Mutations in a minibinder against a DUF1871 domain-containing protein

The site considered here, on a DUF1871 domain-containing protein from Bacillaceae, posed a problem of mixed chemistry. Aspartates and glutamates, which are costly to shield from water, lay among phenylalanines and small nonpolar residues, which tend to seek cover. A binder had to accommodate both on a surface made of helices and loops. All structures and binding effects described here were computed, and none was measured.

Target sequence: MDGPLLNQRLLEAVGAWDPFGCGSDAYEVEAADVLQAVYDTDDPRLLAARIQSIYEFAFDHTIPFYDCLQLAWQLLELKRAASCSPPV

Starting binder, 69 residues: SEEIREREERILRRLKAAKSPEEMKEILYELKRLAVKAGGPEIAKEALREAKRIMANSPFYYAYYHLLN

In the starting model, the binder's second helix placed Tyr29, Lys32, Arg33 and Val36 along target residues Phe57 to His61. Its third helix faced target Cys22 to Ala26, where binder Arg49 and Lys52 paired with target Asp25, and its fourth helix lay against target Val29 and Ala32. Each round mutated the running best and was compared with it.

Round 1 changed leucine 28 to methionine and arginine 33 to methionine in the second helix, and tyrosine 64 to phenylalanine in the fourth. The calculation strongly disfavored the set and found no reliable bound arrangement. Binder Arg33 had hydrogen-bonded to the backbone of target Phe57 and rested against Phe59 and Asp60, while binder Leu28 grazed target Val29 and Tyr64 lay against it. Methionine cannot donate that hydrogen bond, a plausible cost, although the mutations were not separated.

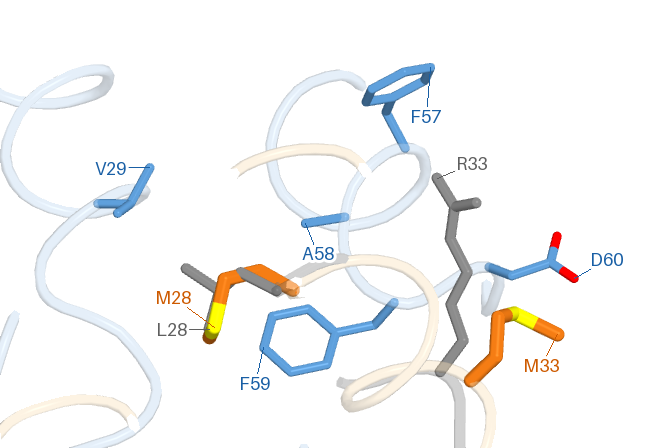
Arginine 33 to methionine and leucine 28 to methionine near target Val29 and Phe57 to Asp60, with old side chains gray, new ones orange and target residues blue. The close-ups each come from a single predicted structure, whose polar contacts are dashed; the text goes by what most predictions agree on, which may be fewer bonds.

In round 2, glycine 40 to isoleucine, in the loop after the second helix, and C-terminal asparagine 69 to glutamine were predicted to be beneficial. Ile40 met target Cys22, where glycine had made no lasting contact, and may have supplied useful nonpolar cover. Position 69 exchanged faint contacts with target Ala32, Asp33 and Gln36 for a backbone hydrogen bond to target Asn7. Elsewhere, binder Lys52 gained a salt bridge to target Glu28, Arg49 lost its bridge to target Asp25, and Lys45 left target Gly23. Both mutations were carried forward.

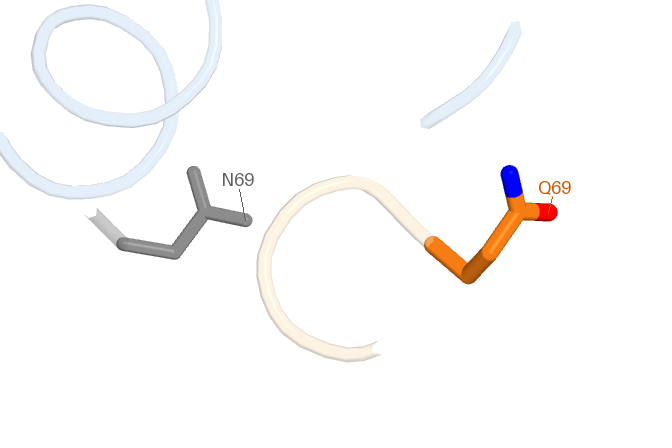
Asparagine 69 to glutamine, with no target residue near enough to be drawn.

Round 3 combined lysine 32 to arginine, leucine 48 to glycine and leucine 68 to methionine, in the second, third and fourth helices respectively, and was predicted to be strongly deleterious. The complex could not be placed with confidence. Lys32 had formed a salt bridge with target Glu30 beside Phe59, Leu48 had covered target Cys22 and Ala26, and Leu68 had contacted target Glu28 and Ala32. Glycine probably both removed that cover and weakened its helix.

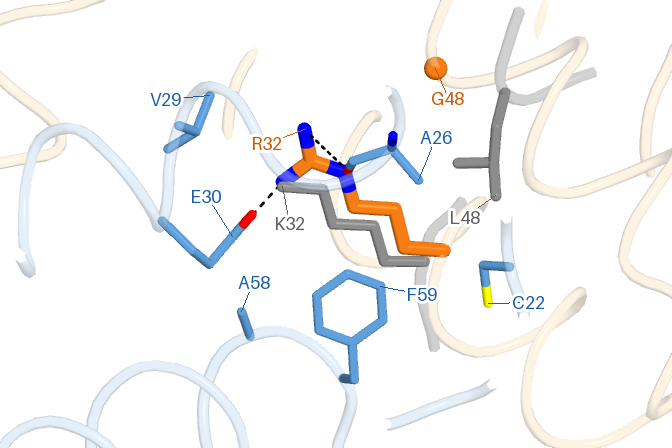
Lysine 32 to arginine and leucine 48 to glycine among target Cys22, Ala26, Glu30 and Phe59.

Lysine 25 to asparagine and lysine 32 to arginine, both in the second helix, made up round 4 and were strongly disfavored by the calculation. No dependable complex emerged. Lys25 had lain against target Val29 and paired with target Asp33, a salt bridge that short, neutral asparagine cannot form. Arginine kept the charge at position 32, but its broader tip may have fitted poorly between target Glu30 and Phe59.

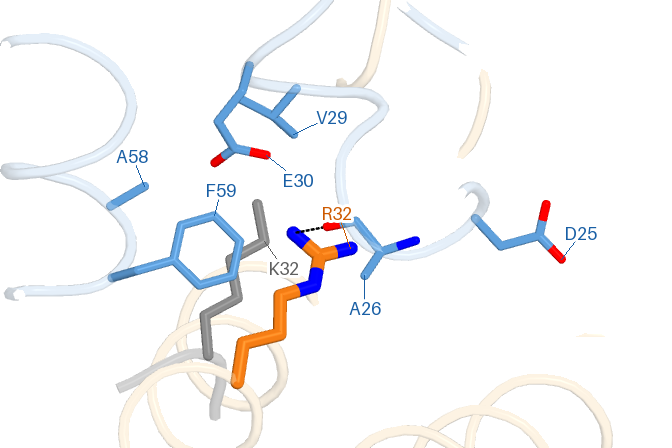
Lysine 32 to arginine beside target Glu30, Ala58 and Phe59.

Round 5 introduced lysine 45 to methionine in the third helix, leucine 67 to glycine in the fourth, and glutamine 69 to glutamate. The combination was predicted to be deleterious. Met45, like the lysine, only brushed the target loop around Gly21 and Cys22. Gly67 lost the leucine's light contact with target Ala32 and Leu35, and Glu69 lacked the hydrogen bond to target Asn7. Those losses, or an added negative charge facing an acidic protein, could account for the result.

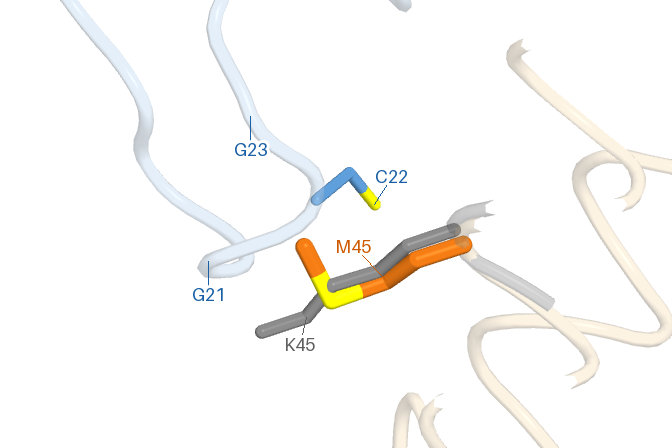
Lysine 45 to methionine at target Gly21, Cys22 and Gly23.

In round 6, leucine 28 to alanine, valine 36 to isoleucine and leucine 48 to methionine, spanning the second and third helices, were strongly disfavored by the calculation. The binding mode became uncertain. Val36 had sat among target Phe20, Phe59 and His61, where an extra carbon may have been too much. Alanine 28 may also have loosened the binder's core, and methionine offered a more flexible cover for target Cys22 and Ala26 than Leu48 had.

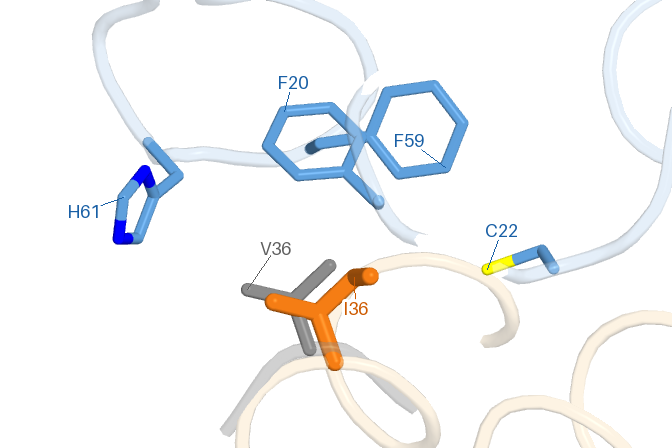
Valine 36 to isoleucine among target Phe20, Cys22, Phe59 and His61.

Round 7 changed lysine 45 to isoleucine and lysine 52 to arginine, both in the third helix, and was favored by the calculation. Ile45 settled against target Cys22, which the lysine had only skimmed, suggesting that a branched hydrocarbon suited this loop. Arg52 stayed against target Asp25 and Glu28 but formed a salt bridge only to Glu28, whereas lysine had bridged to both. The added nonpolar contact was the more visible gain, though neither mutation was tested alone. The pair entered the running best.

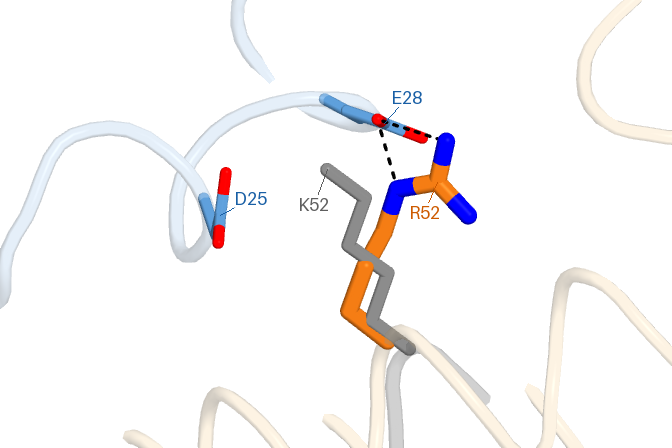
Lysine 52 to arginine next to target Asp25 and Glu28.

For round 8, tyrosine 29 to asparagine in the second helix was paired with leucine 48 to glutamine, and the predicted effect was strongly deleterious. No trustworthy arrangement was obtained. Tyr29 had rested on target Phe57 and Ala58, and Leu48 on target Cys22 and Ala26. Polar amides were probably poor substitutes against these nonpolar surfaces.

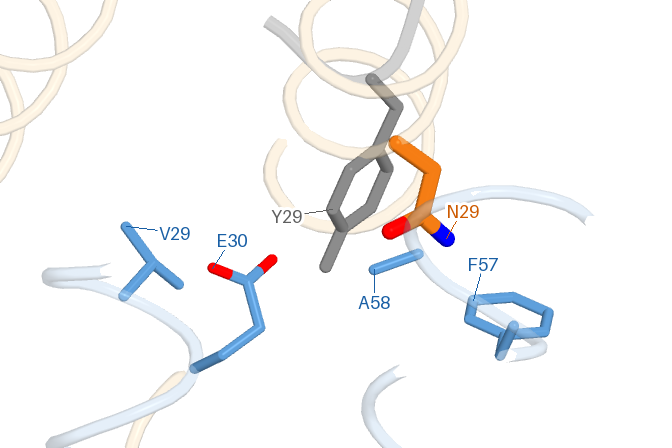
Tyrosine 29 to asparagine near target Val29, Phe57 and Ala58.

Round 9 joined lysine 32 to arginine with tyrosine 64 to aspartate and leucine 68 to isoleucine in the fourth helix. It was strongly disfavored by the calculation, and the binder's position was left unresolved. In the running best, Tyr64 had no persistent target contact and Leu68 only grazed target Asn7, so suspicion fell on the Lys32 salt bridge to target Glu30. Aspartate and isoleucine could, however, have disturbed the helix itself.

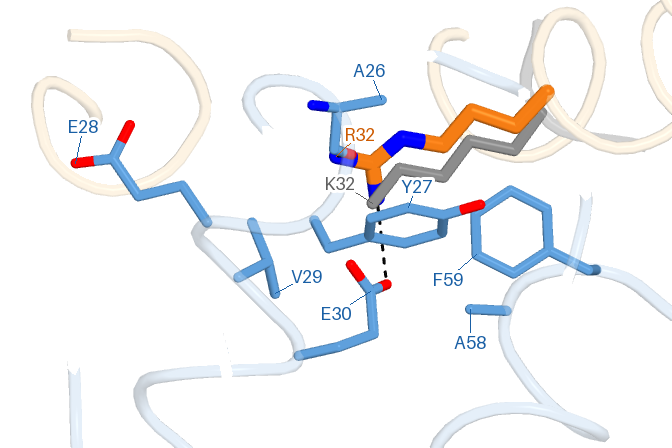
Lysine 32 to arginine with target Ala26 to Glu30, Ala58 and Phe59.

In round 10, isoleucine 40 to alanine, asparagine 57 to glutamate at the end of the third helix, and leucine 67 to alanine were predicted to be deleterious. Ala40 no longer held target Cys22, and Ala67 gave up the slight contact with target Ala32 and Leu35. Position 57 stayed clear of the target with either side chain. Reduced nonpolar contact was a possible cause.

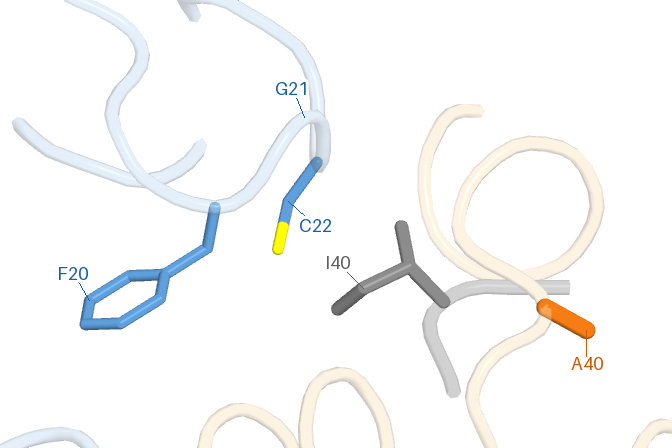
Isoleucine 40 to alanine beside target Phe20, Gly21 and Cys22.

Round 11 repeated isoleucine 40 to alanine and leucine 67 to alanine, now with glutamine 69 to asparagine, and the calculation disfavored it. This time Ala40 did reach target Cys22, Ala67 again lost its contacts, and position 69 had no stable partner before or after. The contacts explained little, but the repeated result suggested that at least one of the shared truncations was costly.

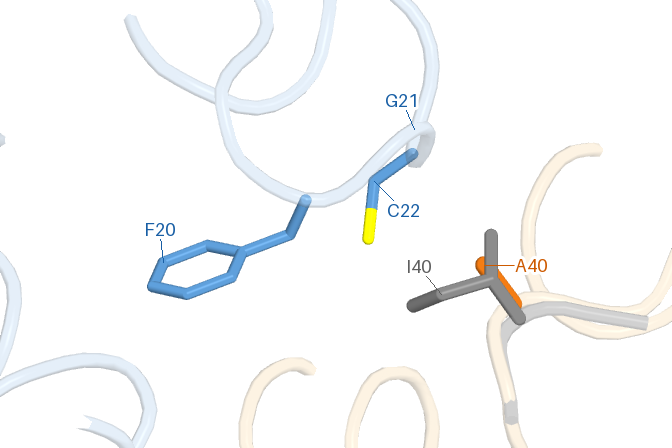
Isoleucine 40 to alanine at the target loop of Phe20 to Cys22.

Valine 36 to arginine and leucine 68 to isoleucine, in round 12, were predicted to be strongly deleterious. The model gave no credible complex. Leu68 had been marginal at the interface, whereas Val36 was flanked by target Phe20, Phe59 and His61. A long, charged side chain probably could not be accommodated among those rings.

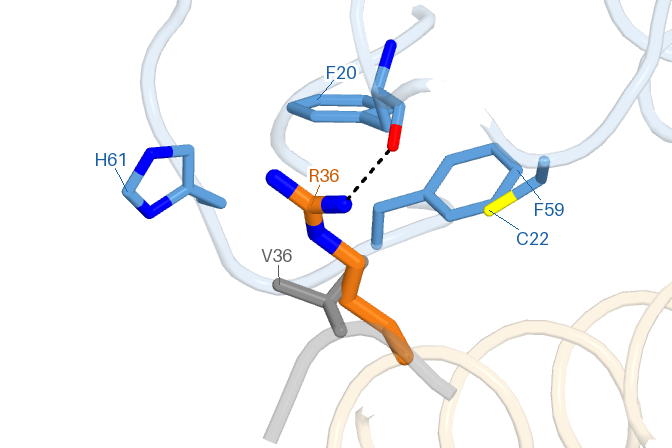
Valine 36 to arginine among target Phe20, Phe59 and His61.

Round 13 brought together leucine 28 to tyrosine, arginine 33 to methionine and leucine 67 to valine. The calculation strongly disfavored them and did not settle on a binding mode. Both leucines had touched the target only lightly. As in round 1, the Arg33 hydrogen bond to the target Phe57 backbone was forfeited, but position 28 changed on both occasions too, leaving the cause ambiguous.

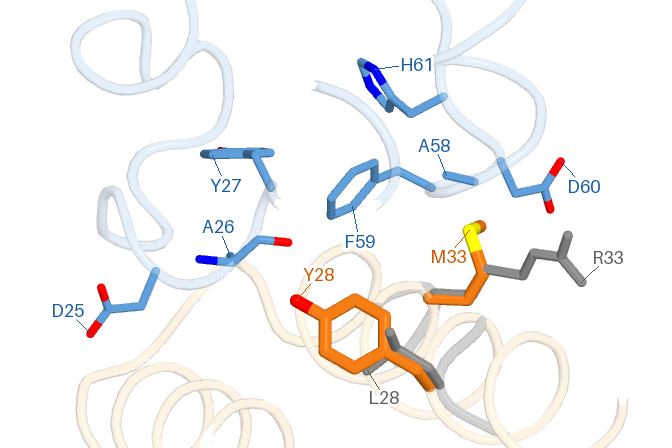
Arginine 33 to methionine and leucine 28 to tyrosine near target Asp25 to Tyr27 and Ala58 to His61.

In round 14, leucine 48 to glutamate with leucine 67 to phenylalanine was predicted to be strongly deleterious. Glu48 left target Cys22, lay against Ala26 and Glu28, and hydrogen-bonded to the backbone of Glu28 and Val29. Its carboxylate came close to those of target Glu28 and Glu30, and repulsion probably outweighed the new bonds. Phe67 found no lasting partner. Although binder Lys32 gained contact with target Glu30 and Pro41 with Cys22, Val36 lost target Phe20 and Ile40 lost Cys22.

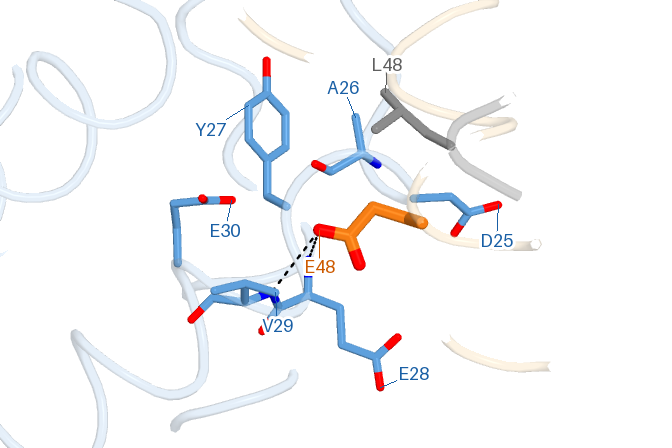
Leucine 48 to glutamate beside target Asp25 to Glu30.

Round 15 changed lysine 32 to phenylalanine and isoleucine 45 to phenylalanine, a pair strongly disfavored by the calculation. No bound geometry could be assigned reliably. Phenylalanine at 32 could not pair with target Glu30 as lysine had, and at 45 a ring may have been too bulky for the contact with target Cys22.

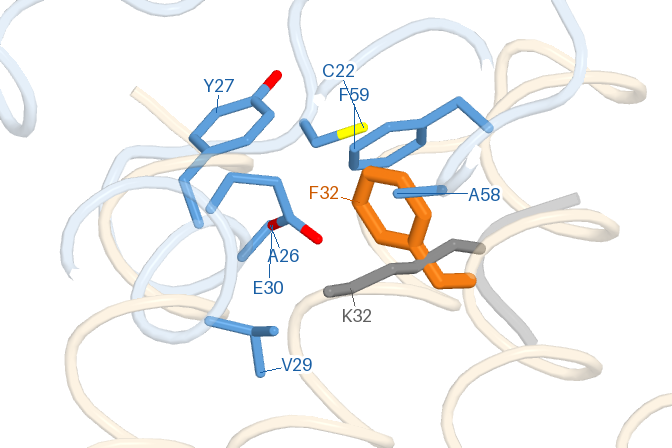
Lysine 32 to phenylalanine near target Glu30, Ala58 and Phe59.

Round 16 combined lysine 25 to leucine, valine 36 to threonine and, in the fourth helix, tyrosine 65 to methionine, and was predicted to be beneficial. Thr36 kept the contacts with target Phe20, Phe59 and His61 and added a hydrogen bond to the Phe59 backbone. Threonine is about the size of valine, which may explain why it fitted where isoleucine and arginine apparently had not. Leu25 rested on target Val29, which the lysine by then only brushed, and binder Leu68 also gained contact there. Met65 merely grazed target Glu28 and Ala32, whereas tyrosine had lain against Glu28. All three were carried forward, their separate contributions unknown.

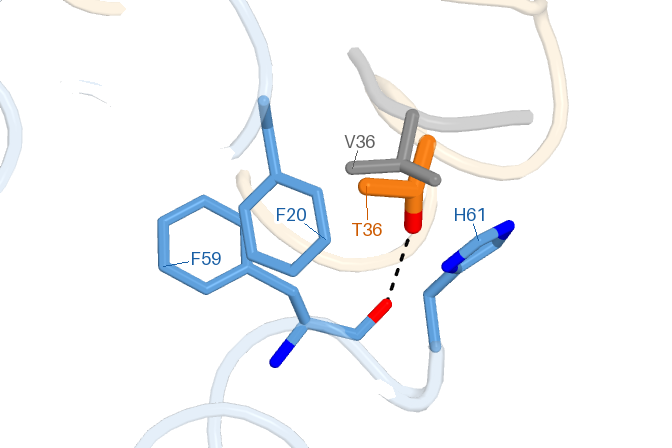
Valine 36 to threonine among target Phe20, Phe59 and His61.

In round 17, leucine 25 to lysine and tyrosine 64 to phenylalanine were strongly disfavored by the calculation. The complex was no longer confidently modelled. Both original side chains had contacted target Val29. Earlier designs had tolerated Lys25, and Phe64 had also appeared in round 1, so the tyrosine hydroxyl may have mattered, although the contacts did not show how.

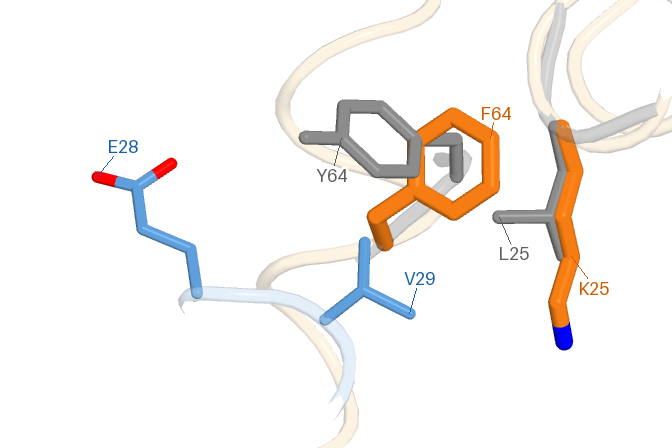
Tyrosine 64 to phenylalanine and leucine 25 to lysine near target Glu28 and Val29.

The best design overall was that of round 16, which the calculation strongly favored over the start and modelled with a confident interface. It carried Leu25, Thr36, Ile40, Ile45, Arg52, Met65 and Gln69.

Final binder: SEEIREREERILRRLKAAKSPEEMLEILYELKRLATKAGIPEIAIEALREARRIMANSPFYYAYMHLLQ

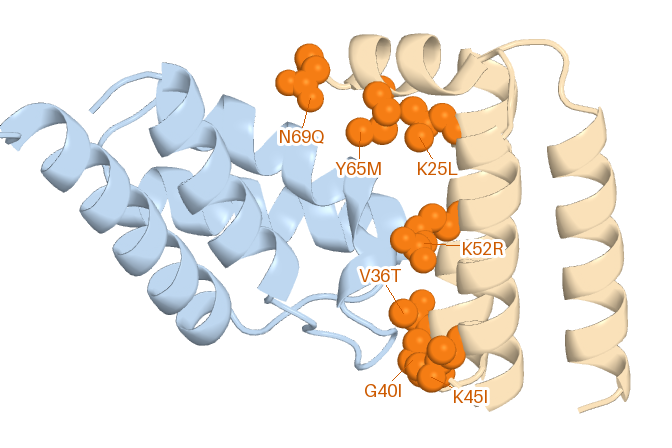
The final complex, with the target pale blue, the binder pale orange and side chains that differ from the start as orange spheres.

The predictions favored nonpolar cover at two places on this target: binder Ile40, Ile45 and Leu48 around target Cys22, and binder Leu25, Tyr29, Tyr64 and Leu68 around target Val29, with Tyr29 extending to Phe57 and Ala58. They favored positive charges facing the target's acids, with Lys32 at Glu30 and Arg52 at Asp25, its partner in the final model, or nearby Glu28. Hydrogen bonds to the target backbone came from Arg33 at Phe57 and from a compact Thr36 at Phe59. Because mutations always came in groups, the cautions are inferences: the predictions argued against enlarging position 36, placing glycine or a polar or acidic residue at 48, trimming 40 and 67, and replacing Lys32, Arg33 or Tyr64, even with close relatives such as arginine at 32 or phenylalanine at 64.